The site on this energy transducer TonB, from Alishewanella, poses a problem of mixed chemistry: tryptophans and leucines lie close to charged side chains and exposed backbone. A nanobody has to cover the greasy parts without stranding the polar groups it takes out of water. All structures and binding changes here are computed by a model, not measured.

Target sequence: MEEARAGGEGCATIEYVVTPDYQLHDVVALDASNRFFAREAKAAILKWQWQQLPAGLLTEPVKLQTRFEFCLETVEGRCDPEQLNARTQCRGDDMLPAVGYRVLVRS

Starting nanobody: QVQLQESGGGLVQPGGSLRLSCAASGRTLSAFIMSWFRQAPGKEREFVATAFRSGSRIFYADSVQGRFTVSRDNAKNTVYLQMNSLKPEDTAVYYCAIIRPVPDDGISVYWGQGTQVTVSS

The two are predicted to dock like this:
């Protein structure tokens, strides 16, 4: 119920291993504002179209830690990356905005 | 839309140096990965170097390890490639790439137009 009341905004930090052939392993949530955003962040990483990336970006398996800041762009500039990056609820300096285009419309 | 502008290419003798830069403009100041690729005539595009936004994870192709250095200025949303000890084999068009996740589970790769590097006697 918390995720429904959050209006689609929150954060999560996910740790995962990516191999050079773009296979993912060991996907775990380290932080989250609630369980819904942990689940959404894991799902997003697993659904990314990794195979569309150019070959060779990674020369060895790498453990990455990605902080997702879920934000709804209800007005232009609301989800400015610099402002999202400054938030401190979830850990990690490799922040990726997860900006939603499903605007909460009250009309 | 993301706009990428590469600069710094040119003609240089073997053993020389060049510094490439790639500035991103628009609303993608949070690029997840900034990378360099190159393509020589008649060959497939190949990876050169990658820098993550934080700068803590950097990868190089074996062919350039120890000669090229990538760096990233997050305030300017710019990635640099310092190329030292250049060899004729480094002759190619060098492309900047920005990679970021997008809404709806996508990953987008944005390519620059390329800058020519020519290493010849």

Numbering runs sequentially along each chain, not by an antibody scheme. Mutations are always in the nanobody, and each variant is compared with its parent, the best design so far.

The first variant is Ser30Thr + Ser35Asp + Gly106Lys + Ile107Ser. Ile107, in CDR3, rests on target Trp48, Trp50 and Leu53, while the other three only graze the surface. Together the mutations severely compromise predicted affinity, and no reliable pose emerges. Lost hydrophobic cover or the new charges could be responsible.

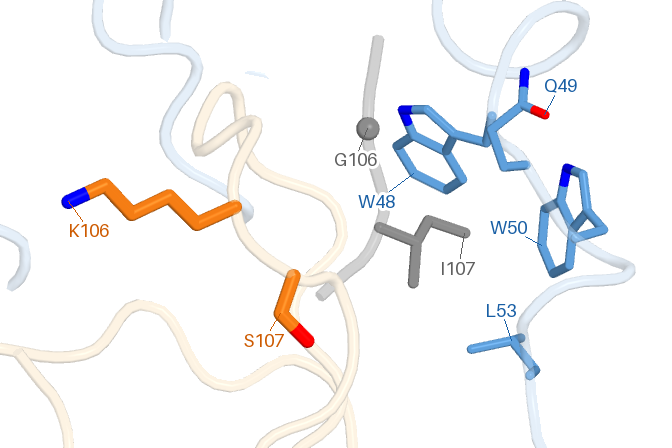
Ile107Ser and Gly106Lys laid onto the parent's pose near target Trp48, Trp50 and Leu53, with old side chains gray, new ones orange and target residues blue. These views use one predicted model apiece and draw its polar contacts as dashes; only those that persist from model to model count as bonds in the text.

Pro101Arg + Asp105Ser + Ile107Phe alters CDR3, where Pro101 lies on target Trp48 and Leu96, Asp105 on Lys47, and Ile107 on the tryptophans and Leu53. The change seems to help predicted binding greatly, and this becomes the parent. Arg101 keeps the proline's contacts, adding a hydrogen bond to target Thr66 and a salt bridge with Asp94. Phe107 extends to target Gln49, and the backbones of Ser105 and Phe107 hydrogen-bond to target Gln49 and Gln52 respectively. Polar anchoring around a larger hydrophobic core plausibly explains the gain, though the mutations share the credit.

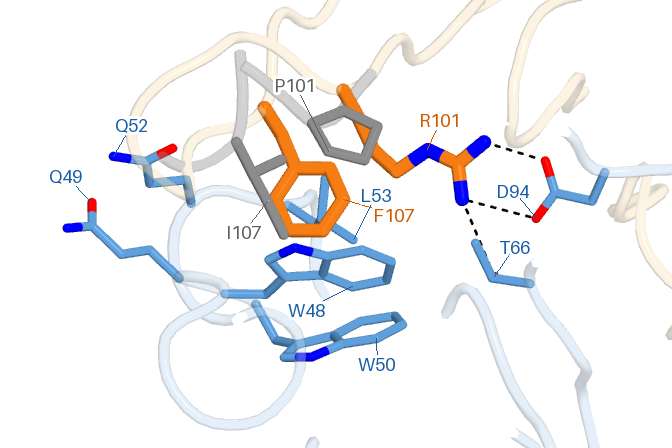
Ile107Phe and Pro101Arg with target Trp48, Trp50, Leu53, Thr66 and Asp94.

Ser54Arg + Gly55Ala + Phe59Leu falls in CDR2. Ser54 touches target Leu64 and hydrogen-bonds to the Gln65 backbone, Gly55 brushes Asp93, and Phe59 covers Leu58, Glu60 and Val62. Against the parent, the variant is predicted to bind more weakly. Leu59 keeps the same partners, but Arg54 leaves the target strand for Asp93, and Ala55 makes no lasting contact. The turn may accommodate extra bulk poorly.

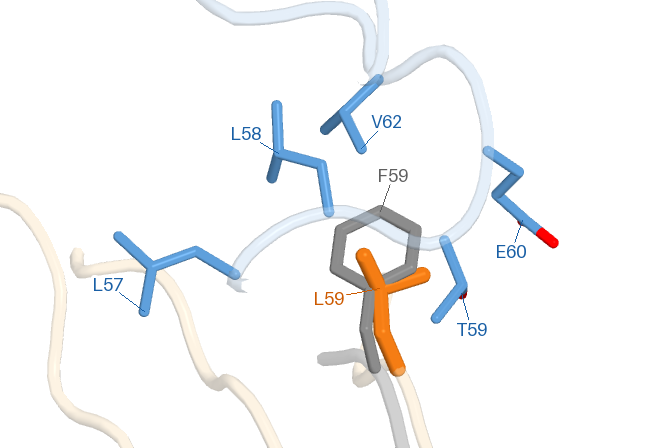
Phe59Leu beside target Leu58, Glu60 and Val62.

Arg101Tyr replaces the side chain that spans target Trp48, Leu96, Thr66 and Asp94. The result is a large predicted loss of affinity. Tyrosine still meets Trp48 and Leu96, but the salt bridge and hydrogen bond vanish, as do the backbone bonds to target Gln49 and Gln52. Packing is evidently not enough here, and the guanidinium probably holds the loop in register.

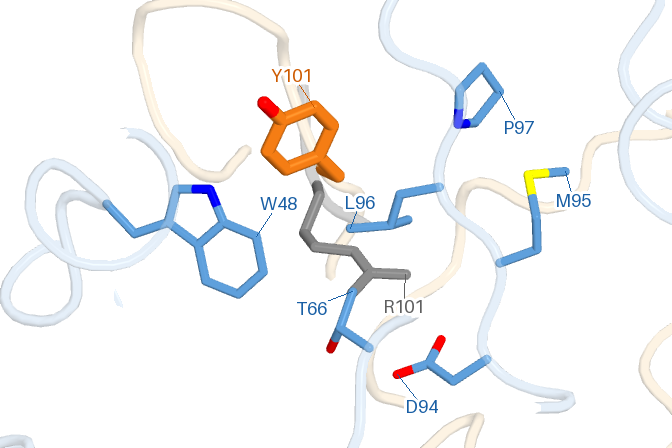
Arg101Tyr among target Trp48, Thr66, Asp94 and Leu96.

Phe107Ser removes the ring lying on target Trp48, Gln49, Trp50 and Leu53. Taken alone, it is expected to bind far less tightly than the parent. Serine reaches only Trp48, and the bond to target Gln52 goes. So small a polar group presumably leaves the hydrophobic patch uncovered.

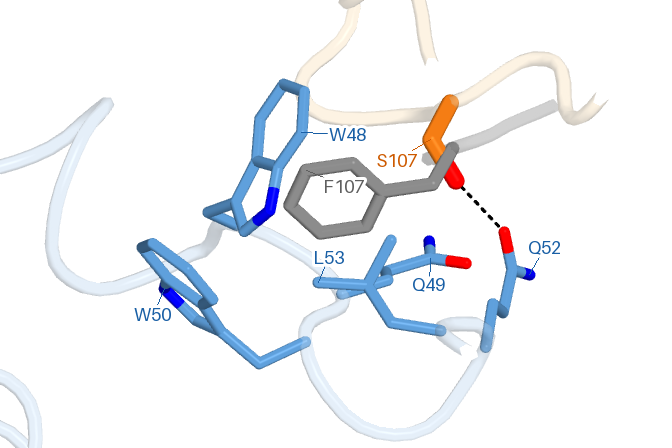
Phe107Ser facing target Trp48, Gln49, Trp50 and Leu53.

Val109Leu lengthens a CDR3 side chain that sits on target Pro54. The mutation compromises predicted affinity. Leucine still touches the proline, but the nanobody's framework Trp111 no longer does, and more distant contacts slip too. The different branching may crowd its neighbor.

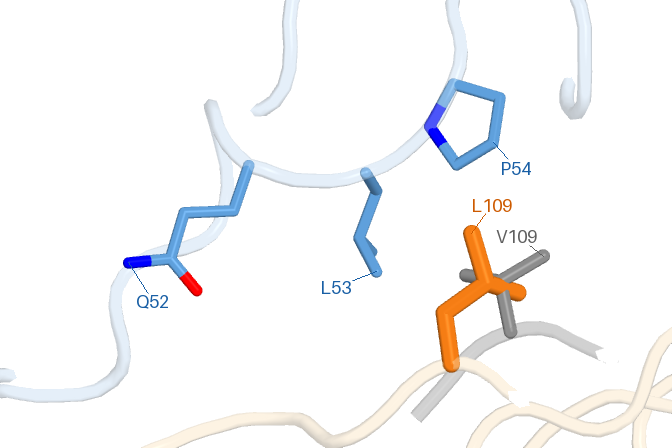
Val109Leu next to target Leu53 and Pro54.

Ser30Arg changes a CDR1 residue with no persistent target contact. In the model this seems to help, and it is carried forward. Arg30 lies against target Met95 and hydrogen-bonds to its backbone, probably because it is long enough to cross a gap that serine cannot.

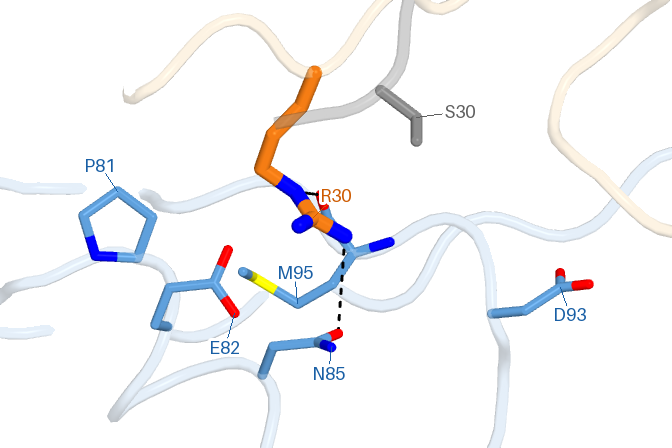
Ser30Arg near target Asn85, Asp93 and Met95.

Thr28Gly strips the side chain from another CDR1 residue that stays clear of the target. Variant and parent are predicted to bind about equally, so the parent stays. Glycine makes no contact either, as suits a position outside the interface.

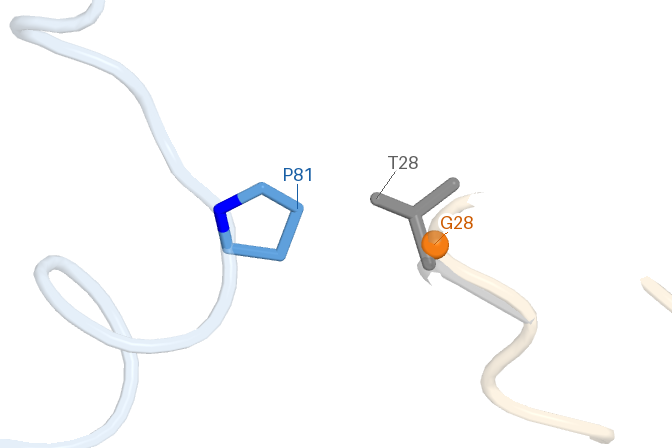
Thr28Gly with target Pro81.

Ser54Val + Gly55Leu + Asp104Asn changes the serine on target Leu64 and Gln65, the glycine near Asp93, and an aspartate whose backbone bonds to Gln49. Predicted affinity drops. Val54 moves to target Asp94, Leu55 takes over Leu64, and Asn104 bonds to target Tyr101 instead. Meanwhile the nanobody's Arg30 and Phe32 lose target Met95 and Trp50, so the new contacts seem to come at the expense of the old fit.

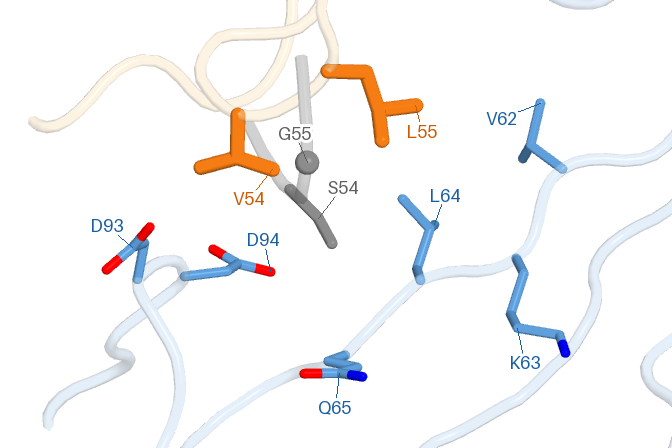
Ser54Val and Gly55Leu between target Leu64, Gln65, Asp93 and Asp94.

Phe32Trp + Phe59Lys + Arg101Trp replaces the ring on target Trp50 and Asp94, the ring over Leu58, Glu60 and Val62, and the arginine paired with Asp94. As modelled, this variant may well bind far less tightly. Trp32 meets target Trp50 and Leu64, and Lys59 trades its packing for a salt bridge with Glu60. Trp101 packs broadly but offers Asp94 no charge, which echoes the tyrosine result, although it is not tested alone.

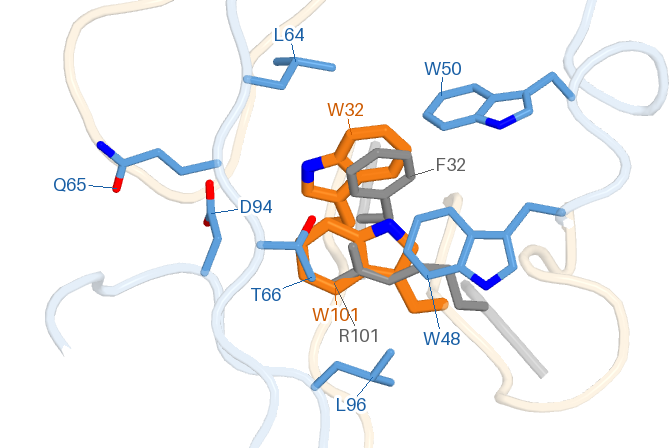
Arg101Trp and Phe32Trp around target Trp48, Trp50, Leu64 and Asp94.

Ser54Thr + Gly106Ser + Val109Ile makes modest substitutions at residues touching target Leu64 and Gln65, Gln52 (faintly) and Pro54, respectively. The mutations leave predicted affinity about level and are not kept. Thr54 lets go of the strand, Ser106 hydrogen-bonds to target Gln52, and Ile109 shifts to Leu53. Either gains offset losses, or the Ser54 contacts are dispensable.

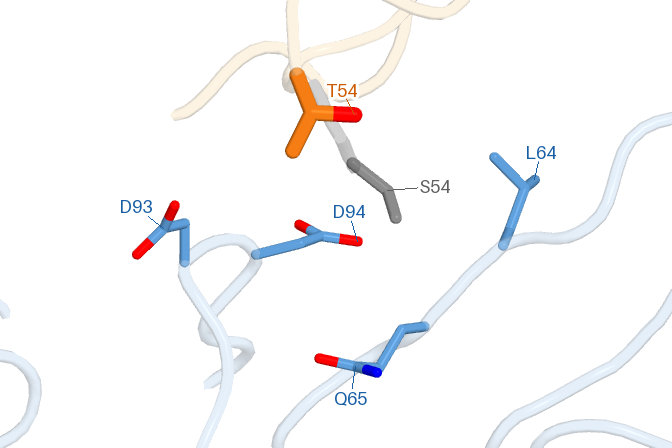
Ser54Thr near target Leu64, Gln65 and Asp93.

Arg53Gln neutralizes a CDR2 residue that bonds to the backbone of target Asp93 and leans on Asp94. The change seems to hurt predicted binding badly. Glutamine scarcely reaches Asp94, and the nanobody's Thr50 and Ser54 lose their backbone partners on the target. No salt bridge is seen for Arg53, but its reach and charge probably suit this acidic loop.

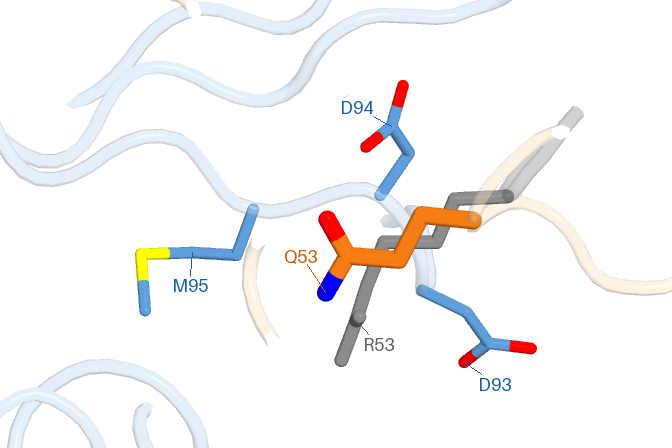
Arg53Gln beside target Asp93, Asp94 and Met95.

Phe32Asn + Arg57Trp + Ile99Phe alters residues resting on target Trp50 and Asp94, on Val62 and Leu64, and on Leu53, respectively. Compared with the parent, the variant is expected to bind much more weakly. Asn32 bonds to target Asp94 but abandons Trp50, Trp57 keeps only Val62, and Phe99 adds Pro54. Reduced cover of Trp50 and Leu64 may outweigh the additions.

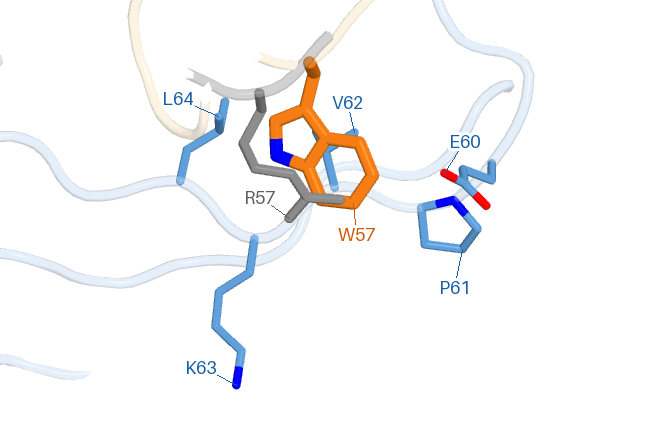
Arg57Trp along target Val62, Lys63 and Leu64.

Arg30Lys + Thr50Arg + Ile99Pro + Arg101Asp changes the contacts with target Met95, the Leu57 backbone, Leu53 and Asp94. The predicted loss is large, and the model cannot place the nanobody with confidence. Asp101 would face target Asp94 with a like charge, but the bulky Arg50 or rigid Pro99 could also be to blame.

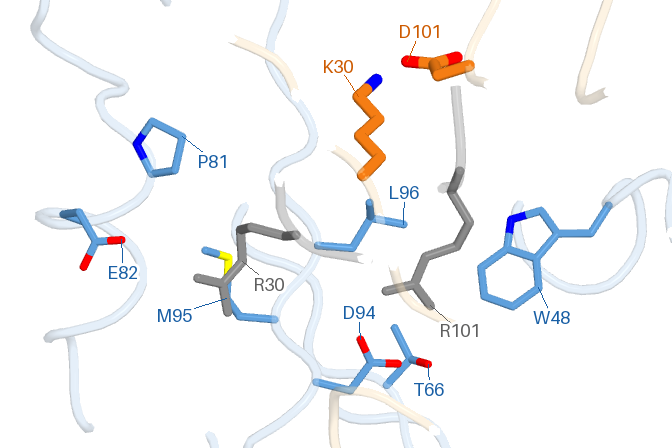
Arg30Lys and Arg101Asp laid onto the parent's pose near target Trp48, Asp94 and Met95.

In Thr50Phe + Phe59Ser + Ile99Tyr + Gly106Thr, the old residues touch target Leu57, the Leu58 to Val62 stretch, Leu53 and, lightly, Gln52. The variant is predicted to bind less tightly than its parent. Phe50 packs against target Leu57 and Leu58, Ser59 takes over the Leu57 backbone bond, Tyr99 adds Pro54, and Thr106 settles on Gln52. However, the nanobody's Phe37, Phe47 and Phe107 all lose contacts, suggesting that the new rings wedge the surfaces apart.

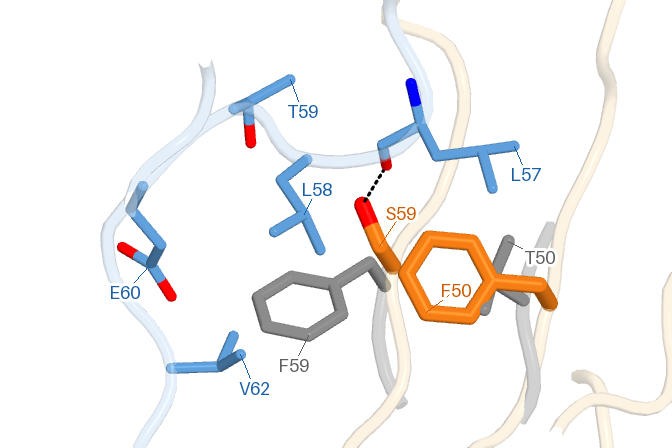
Phe59Ser and Thr50Phe by target Leu57, Leu58 and Thr59.

Arg30Thr + Ile33Phe + Thr50Tyr + Phe107Leu replaces the arginine on target Met95, an isoleucine skimming Leu53 and Leu57, the threonine bonded to Leu57, and the ring on the tryptophans. The mutations sharply compromise predicted affinity. Thr30 falls short of the target, and Leu107 keeps the packing but not the Gln52 bond. Phe33 and Tyr50 both press on target Leu57 while the nanobody's Phe47 loses it, again hinting at crowding.

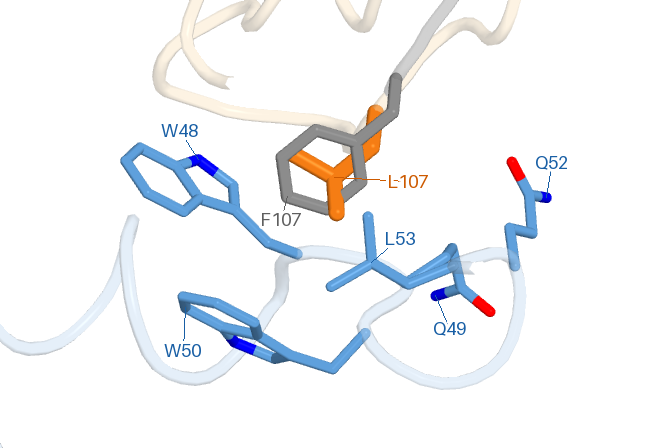
Phe107Leu against target Trp48, Trp50, Gln52 and Leu53.

Thr28Gly + Ser56Gly + Ile58Thr + Phe59Ser changes three residues without lasting contacts, plus the ring over target Leu58, Glu60 and Val62. The change seems to help predicted binding, and it is kept. Ser59 stays against target Leu58 and hydrogen-bonds to both the backbone and side chain of Thr59, while the nanobody's Phe52 picks up Val62. A small hydroxyl may let this target loop settle closer. Yet Ser59 also appeared in a variant predicted to be weaker, so context matters, and the other mutations may act through loop shape.

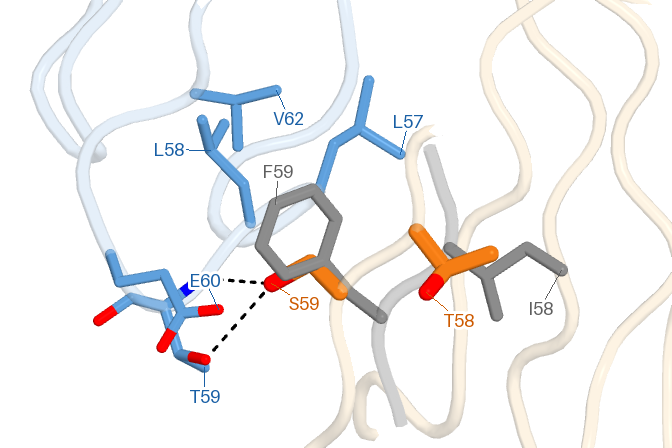
Phe59Ser and Ile58Thr beside target Leu58, Thr59 and Val62.

That variant is the best overall and is predicted to bind far better than the start, with a confidently modelled interface. It carries Thr28Gly + Ser30Arg + Ser56Gly + Ile58Thr + Phe59Ser + Pro101Arg + Asp105Ser + Ile107Phe.

Final nanobody: QVQLQESGGGLVQPGGSLRLSCAASGRGLRAFIMSWFRQAPGKEREFVATAFRSGGRTSYADSVQGRFTVSRDNAKNTVYLQMNSLKPEDTAVYYCAIIRRVPDSGFSVYWGQGTQVTVSS

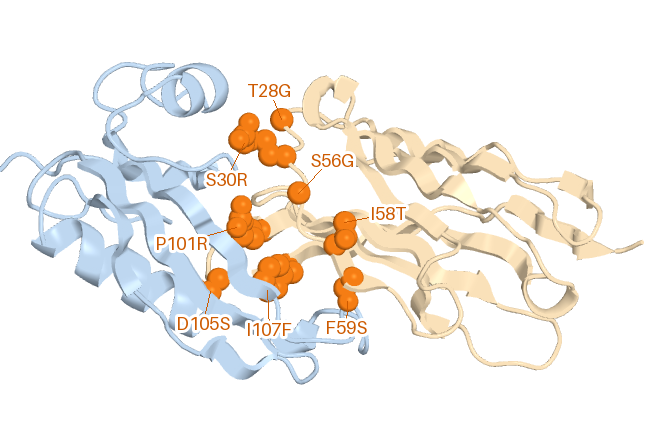
The final complex, with the target pale blue, the nanobody pale orange and the side chains that differ from the start as orange spheres.

The predictions favor a large hydrophobic side chain at nanobody position 107, with phenylalanine covering target Trp48, Trp50 and Leu53. They favor arginines at 101 and 53, facing the acidic Asp93 and Asp94 loop. Single mutations support all three. Arginine at 30 also helps, although its partner shifts from target Met95 to Asn85 in the final model.

Around these anchors, the favored design lays Phe32 on the target's tryptophans, Phe37, Phe47, Val109 and Trp111 along its Pro54 to Leu57 stretch, and Phe52 and Arg57 on its Val62 and Leu64. Small hydroxyl residues at 50, 54, 59 and 105 hydrogen-bond to exposed target backbone, though the evidence for each comes only from combined mutations. The predictions argue against removing the charge at 53 or 101, serine at 107 and leucine at 109, and more tentatively against bulky residues at 50, 54 and 55 or rings at 99.